The target is sporulation initiation phosphotransferase B from Bacillus subtilis. The site spans a set of strands and a neighboring helical surface, and is rich in glutamate and aspartate.

Target sequence: MKDVSKNQEENISDTALTNELIHLLGHSRHDWMNKLQLIKGNLSLQKYDRVFEMIEEMVIDAKHESKLSNLKTPHLAFDFLTFNWKTHYMTLEYEVLGEIKDLSAYDQKLAKLMRKLFHLFDQAVSRESENHLTVSLQTDHPDRQLILYLDFHGAFADPSAFDDIRQNGYEDVDIMRFEITSHECLIEIGLD

The binder starts as this nanobody: QVQLVESGGGLVQAGGSLRLSCAASRYLSGRYTAAWFRRAPGKEREFVAAIGYRDERTYYADSVKGRFTISRDHAKNTVSLQMNSLRPEDTAVYYCAIVYYDSDYDDPDLYSYWGQGTRVTVSA

A model of the two together, with the target as the first chain:
């Protein structure tokens, strides 16, 4: 009985994980199919310069995705790679400034920090505006192991969602700048 | 609000070089397109160069292509224009401009923030 229950629990957990992975692959397929259909549409309109630009943009985006995936931060990378496939009230973009680097010591800390920030943004932003968040990971700063830049553009409906983190910080991270207006927010965070 | 301050203008002889710099008051991600425009006396603003799309795409007006190089330094929060082989017709006030979410790099009306300009005079 005990062994059967453990095997069923493990099999159910494995099946649930496998189903989640299949859904993620479906999202990935949908994304590249959309890009191909846009390329096809612009080709049909004989917009060849635009098609060339679109392909170059896809290559640049893939470069940053690869850099992110090679920082040895699997929890952070997973959260970023899947963000736009989940229900959020903003679009996430990310970039890695500098070369890839072993950030494995920071993975759990970064993932927790970014999940907190994403939650606060989802509480604060207007659902009636186009909201964009760009997260830049700078690995080549001479004085810090990593600098995070969060650069938000859109509109806030309830910016007071940030009051606690602005007043009290978050754990032991160094929030070096936190500027917020009705339409923009810039957060700079240093990690060592 | 972003403040932009240009520097590096001055008087130079034809064939010489200048490096213009544009300092931004805050970090500007690769989502921003940054550009240089110029205005010669009695003329409209003219596109010179732009850098965008995570600093991977650069654009140049035909009149400066091969002589000017735009670059961005995220650590210094600056956009630069290296101007080589200068000609008297490059004489103008040079303006730095940025726009957050736009791919139309050569239309000055689409840029959201502008510097006050720096004067470049190229003597014969």

Nanobody numbering is sequential along the chain. All structures and binding changes here are computed predictions, not measurements. Each variant makes replacements in the best binder so far, called the reference, and is compared with it.

What happens with Ser29Gln + Arg31Asn + Tyr32His in CDR1 and Arg54Thr in CDR2? The set is predicted to impair binding severely. In the reference, Arg31 and Arg54 form salt bridges with target Glu93 and Asp61, while Ser29 and Tyr32 hydrogen-bond to target Asp151 and His153. The variant cannot be placed reliably, perhaps because it loses positive charge facing an acidic surface.

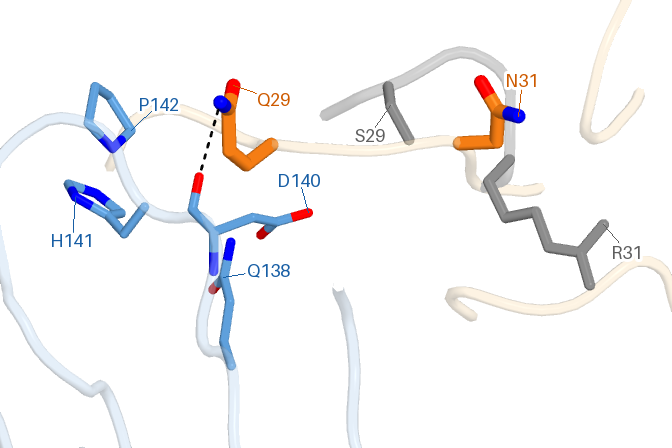
Ser29Gln + Arg31Asn near target Gln138 and Asp140, with the old binder overlaid on the new pose, old side chains gray, new ones orange and target residues blue. In every panel, a dashed line is a polar contact in that particular model; the description keeps to bonds found in a majority of the models.

How does Tyr27Met + Ser29His + Arg54Asn + Glu56Trp fare? It comes out far behind in the prediction. Tyr27 lies against target Leu97, Tyr149 and Leu186 and hydrogen-bonds to target Glu95 and Ser136, a double role methionine cannot copy. The salt bridges of binder Arg54 and Glu56 are also forfeited, and the new contacts are uncertain.

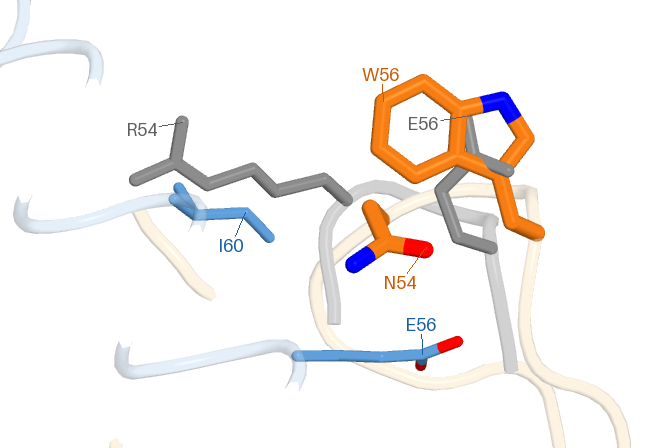
Arg54Asn + Glu56Trp near target Glu56 and Ile60.

And Tyr27Val + Ser29Leu + Arg31Asn + Tyr100Asp? The calculation strongly disfavors it and finds no dependable arrangement. Tyr100, in CDR3, normally rests against target His132 and His153. Losing aromatic rings while growing more negative probably suits this site poorly.

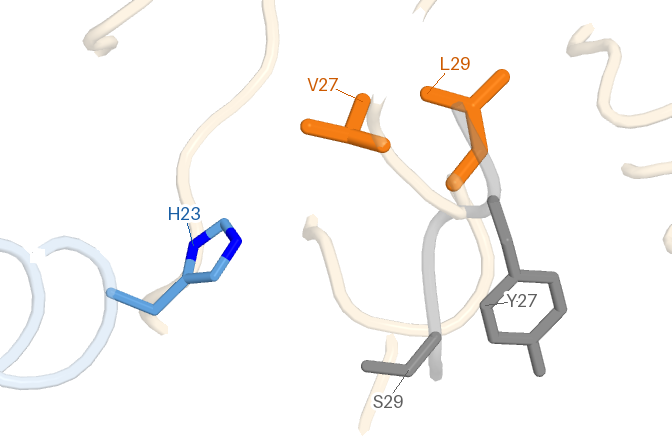
Tyr27Val + Ser29Leu near target His23.

What does Arg26Tyr + Gly30Tyr + Tyr32His + Arg57Tyr do? Predicted binding falls sharply. Arg26 pairs with target Asp151 and Glu184, and Arg57 with target Glu56. Neutral tyrosines cannot keep those salt bridges, although the modelled complex is too uncertain to show what they do instead.

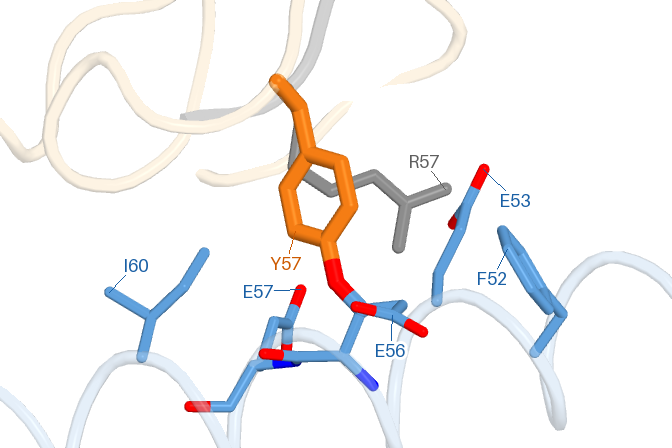
Arg57Tyr near target Glu53, Glu56 and Glu57.

Where does Ser29Asn + Gly30Arg + Tyr100Arg + Tyr101Ser land? It comes out ahead in the prediction and becomes the reference. Gly30 offers only a backbone hydrogen bond to target Glu95. Arg30 keeps it, adding a salt bridge to target Asp61 and a hydrogen bond to the backbone of target Tyr94. Asn29 preserves the bond to target Asp151, Arg100 touches target His153, and position 101 has no lasting contact either way. Arg30 is the likeliest contributor, but it is not tested alone.

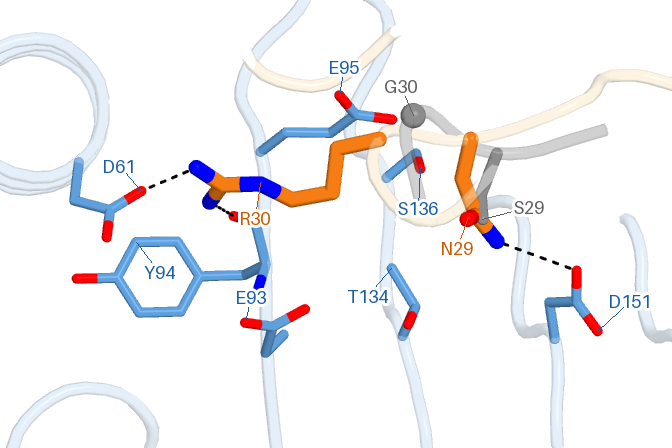
Gly30Arg + Ser29Asn near target Asp61, Tyr94, Glu95 and Asp151.

What about Gly52Asn + Asp55Asn + Glu56Gly + Val99Ala? The calculation slightly favors it, and all four replacements carry forward. Binder Asp55 sits near the like charges of target Glu56 and Glu57, whereas neutral Asn55 hydrogen-bonds to target Glu53 and Glu57. Relief of repulsion is a reasonable inference, since the other three positions have no steady contact before or after.

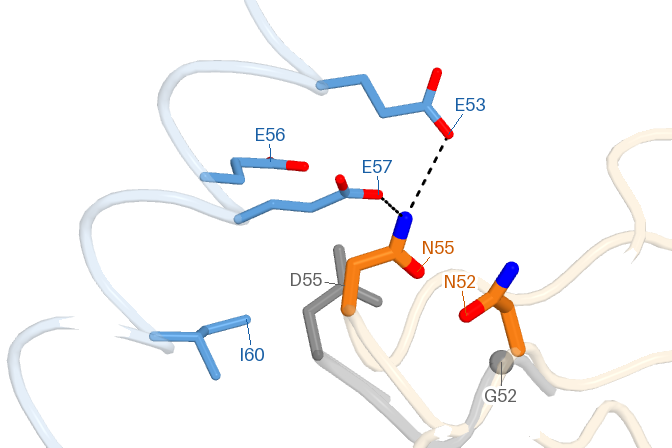
Asp55Asn + Gly52Asn near target Glu53, Glu56 and Glu57.

How does Arg26Thr + Arg30Phe + Tyr32His + Arg54Tyr compare? It is predicted to impair binding greatly. Thr26 still touches target Leu186, Phe30 lies along target Glu93 to Glu95, and Tyr54 hydrogen-bonds to target Asp61. However, the replaced arginines' salt bridges to target Asp151, Asp61 and Glu93 vanish, as does Tyr32's bond to that same Asp151. Packing seems a poor substitute for charge pairing here.

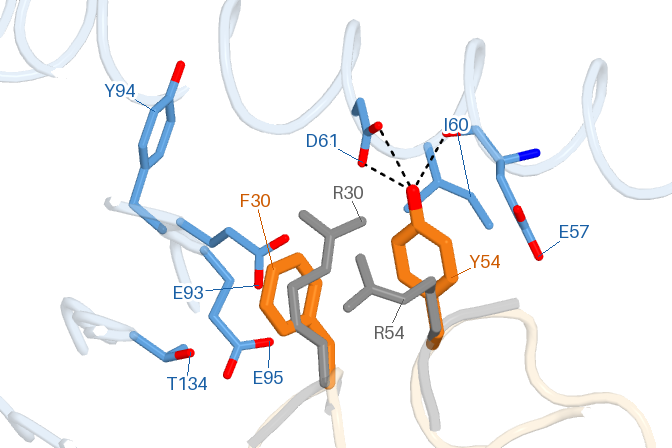
Arg30Phe + Arg54Tyr near target Glu57, Asp61 and Glu93.

What follows from Arg31Tyr + Tyr32Arg + Arg54Asn + Arg100Leu? This variant trails far behind in the prediction, with no trustworthy placement. It removes side chains that hydrogen-bond to target His132, Asp151 and His153, along with Arg54's salt bridge, now to target Glu93. A new arginine at position 32 apparently cannot compensate.

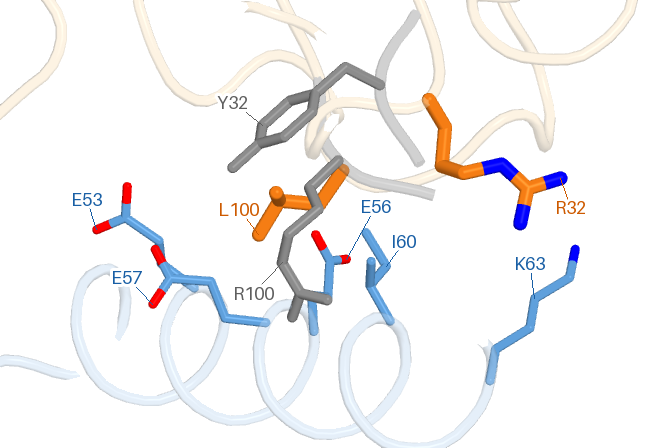
Arg100Leu + Tyr32Arg near target Glu53, Glu56 and Glu57.

What is the effect of Leu110Glu alone, in CDR3? Predicted binding is about the same, so the reference stays. Neither side chain steadily touches the target, which may explain why the negative charge is tolerated despite some shifting contacts elsewhere.

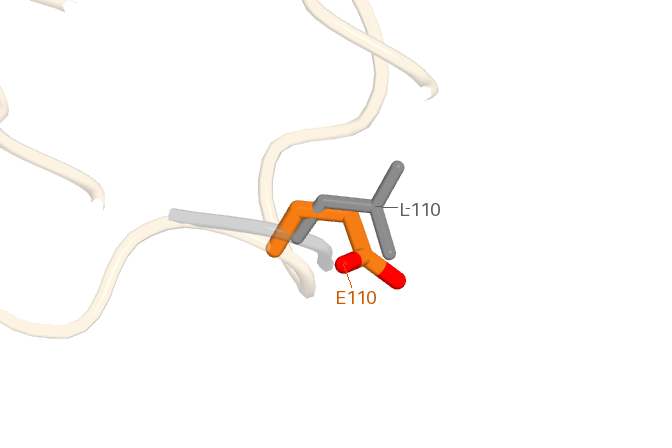
Leu110Glu, with no target residue close enough to draw.

How about Tyr27Met + Asn29Tyr + Arg30Phe + Arg54Leu? It is heavily disfavored by the calculation, and its position on the target is unresolved. The old side chains hydrogen-bond to target Glu95 and Asp151 and form salt bridges with target Asp61 and Glu93. More hydrophobic replacements probably leave those carboxylates without good partners.

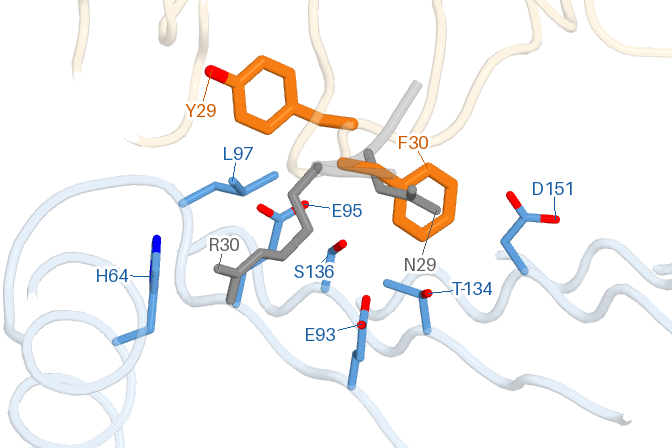
Arg30Phe + Asn29Tyr near target Glu93, Glu95 and Asp151.

And Tyr53Leu by itself, in CDR2? The prediction is essentially level, and Tyr53 is retained. Although it touches the target's helical surface in the starting design, it has no persistent contact in the current reference, and leucine makes none either.

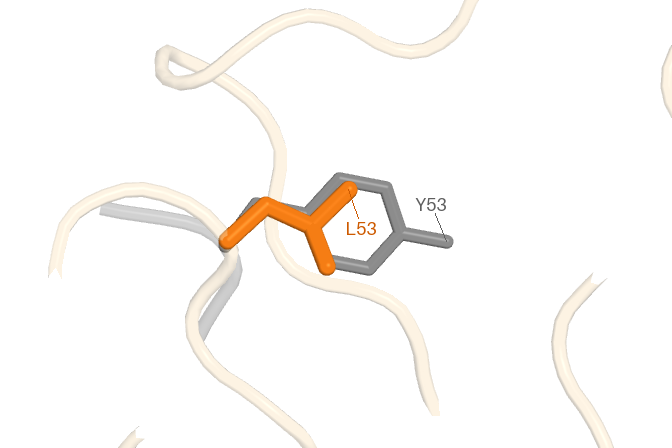
Tyr53Leu, with no target residue near enough to show.

What happens when Arg100Tyr restores the original residue? It is predicted to improve binding and gives the new reference. Both side chains lie against target His153, and arginine also hydrogen-bonds to it, so the contacts alone do not explain the gain. An aromatic ring may simply fit the histidine better.

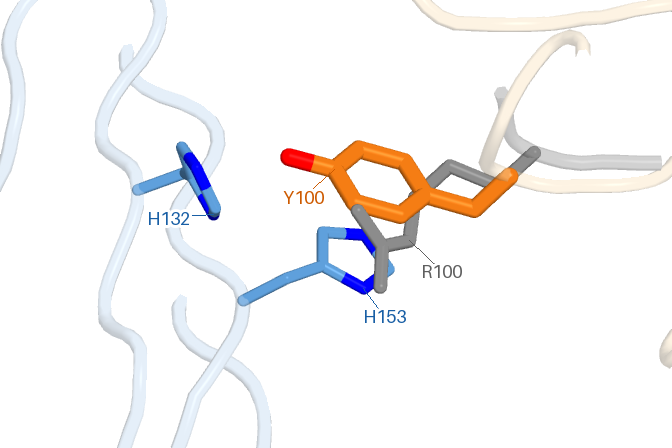
Arg100Tyr near target His132 and His153.

Where does Arg30Val + Arg31Asn + Tyr32His + Tyr59Arg stand? The prediction puts it far behind. Val30 still touches target Glu95 but loses the links to target Asp61 and Tyr94. Asn31 trades a salt bridge with target Glu93 for hydrogen bonding, and His32 loses the bonds to target Asp151 and His153. Arg59, like the tyrosine before it, only grazes target Glu53, suggesting that charge needs the right placement.

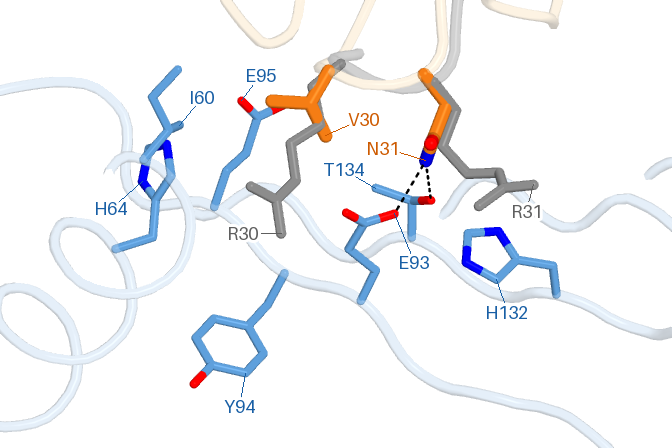
Arg30Val + Arg31Asn near target Glu93, Glu95 and Thr134.

What comes of Asn29Ser + Arg30Ser + Arg57Ser + Ser103Gly? The calculation disfavors it. Ser30 hydrogen-bonds to target Glu95, but the salt bridges from positions 30 and 57 to target Asp61 and Glu56 disappear, and Ser29 lacks the bond to target Asp151. Position 103 has no stable contact either way. Lost reach and charge plausibly account for the decline.

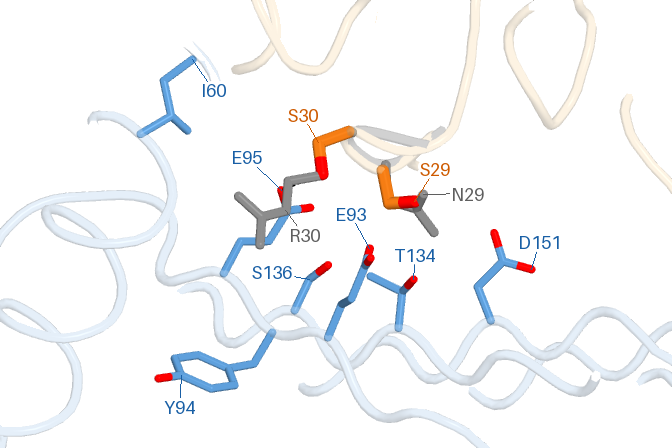
Arg30Ser + Asn29Ser near target Glu95, Thr134 and Asp151.

How does Asn29Ser + Asn55Thr + Tyr100Arg + Ser112Arg turn out? It is predicted to impair binding. Ser29 keeps the bond to target Asp151 this time, but Thr55 loses the one to target Glu57, and position 112 remains without a steady partner. Arg100 regains its bond to target His153, yet reverses a replacement favored on its own and so may share responsibility.

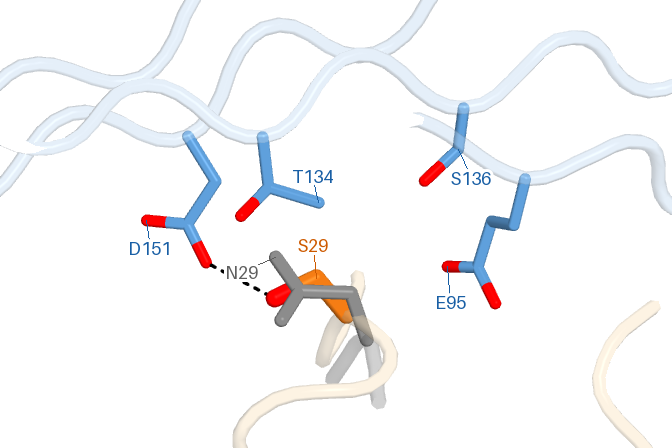
Asn29Ser near target Thr134 and Asp151.

The best design overall is therefore the reference produced by Arg100Tyr, which comes out far ahead of the start in the prediction and has a confidently modelled interface. It carries Ser29Asn + Gly30Arg + Gly52Asn + Asp55Asn + Glu56Gly + Val99Ala + Tyr101Ser.

Final sequence: QVQLVESGGGLVQAGGSLRLSCAASRYLNRRYTAAWFRRAPGKEREFVAAINYRNGRTYYADSVKGRFTISRDHAKNTVSLQMNSLRPEDTAVYYCAIAYSDSDYDDPDLYSYWGQGTRVTVSA

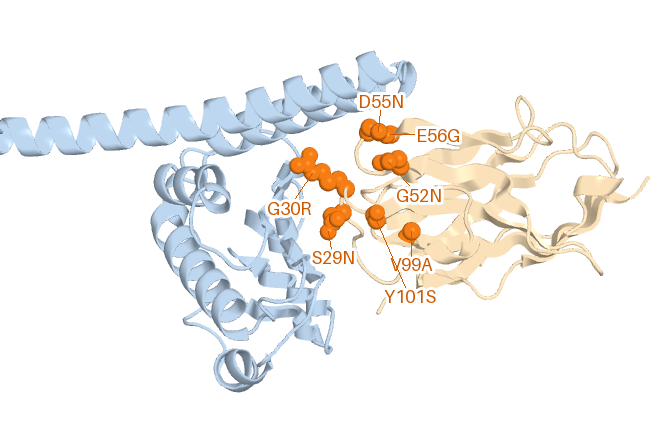
The final complex, with the target pale blue, the binder pale orange and side chains that differ from the start as orange spheres.

Against this target, the predictions favor long, positive side chains placed where they reach carboxylates. Binder Arg26 pairs with target Asp151, Arg30 with target Asp61, Arg31 and Arg54 with target Glu93, and Arg57 with target Glu56. They also favor keeping tyrosines along the strands: Tyr27 against target Leu97 and Tyr149, Tyr32 bonded to target Asp151 and His153, and Tyr100 against that histidine, where it outperforms arginine. Neutral hydrogen-bonding residues such as asparagine suit binder positions 29 and 55, while positions 53 and 110 tolerate the replacements tried.

The predictions argue against exchanging the interface arginines for neutral residues, removing the contacting tyrosines, or setting an acid beside the target's glutamates. Among the preferences, only tyrosine at position 100 is isolated by a single replacement, and the rest are inferred from replacements made together.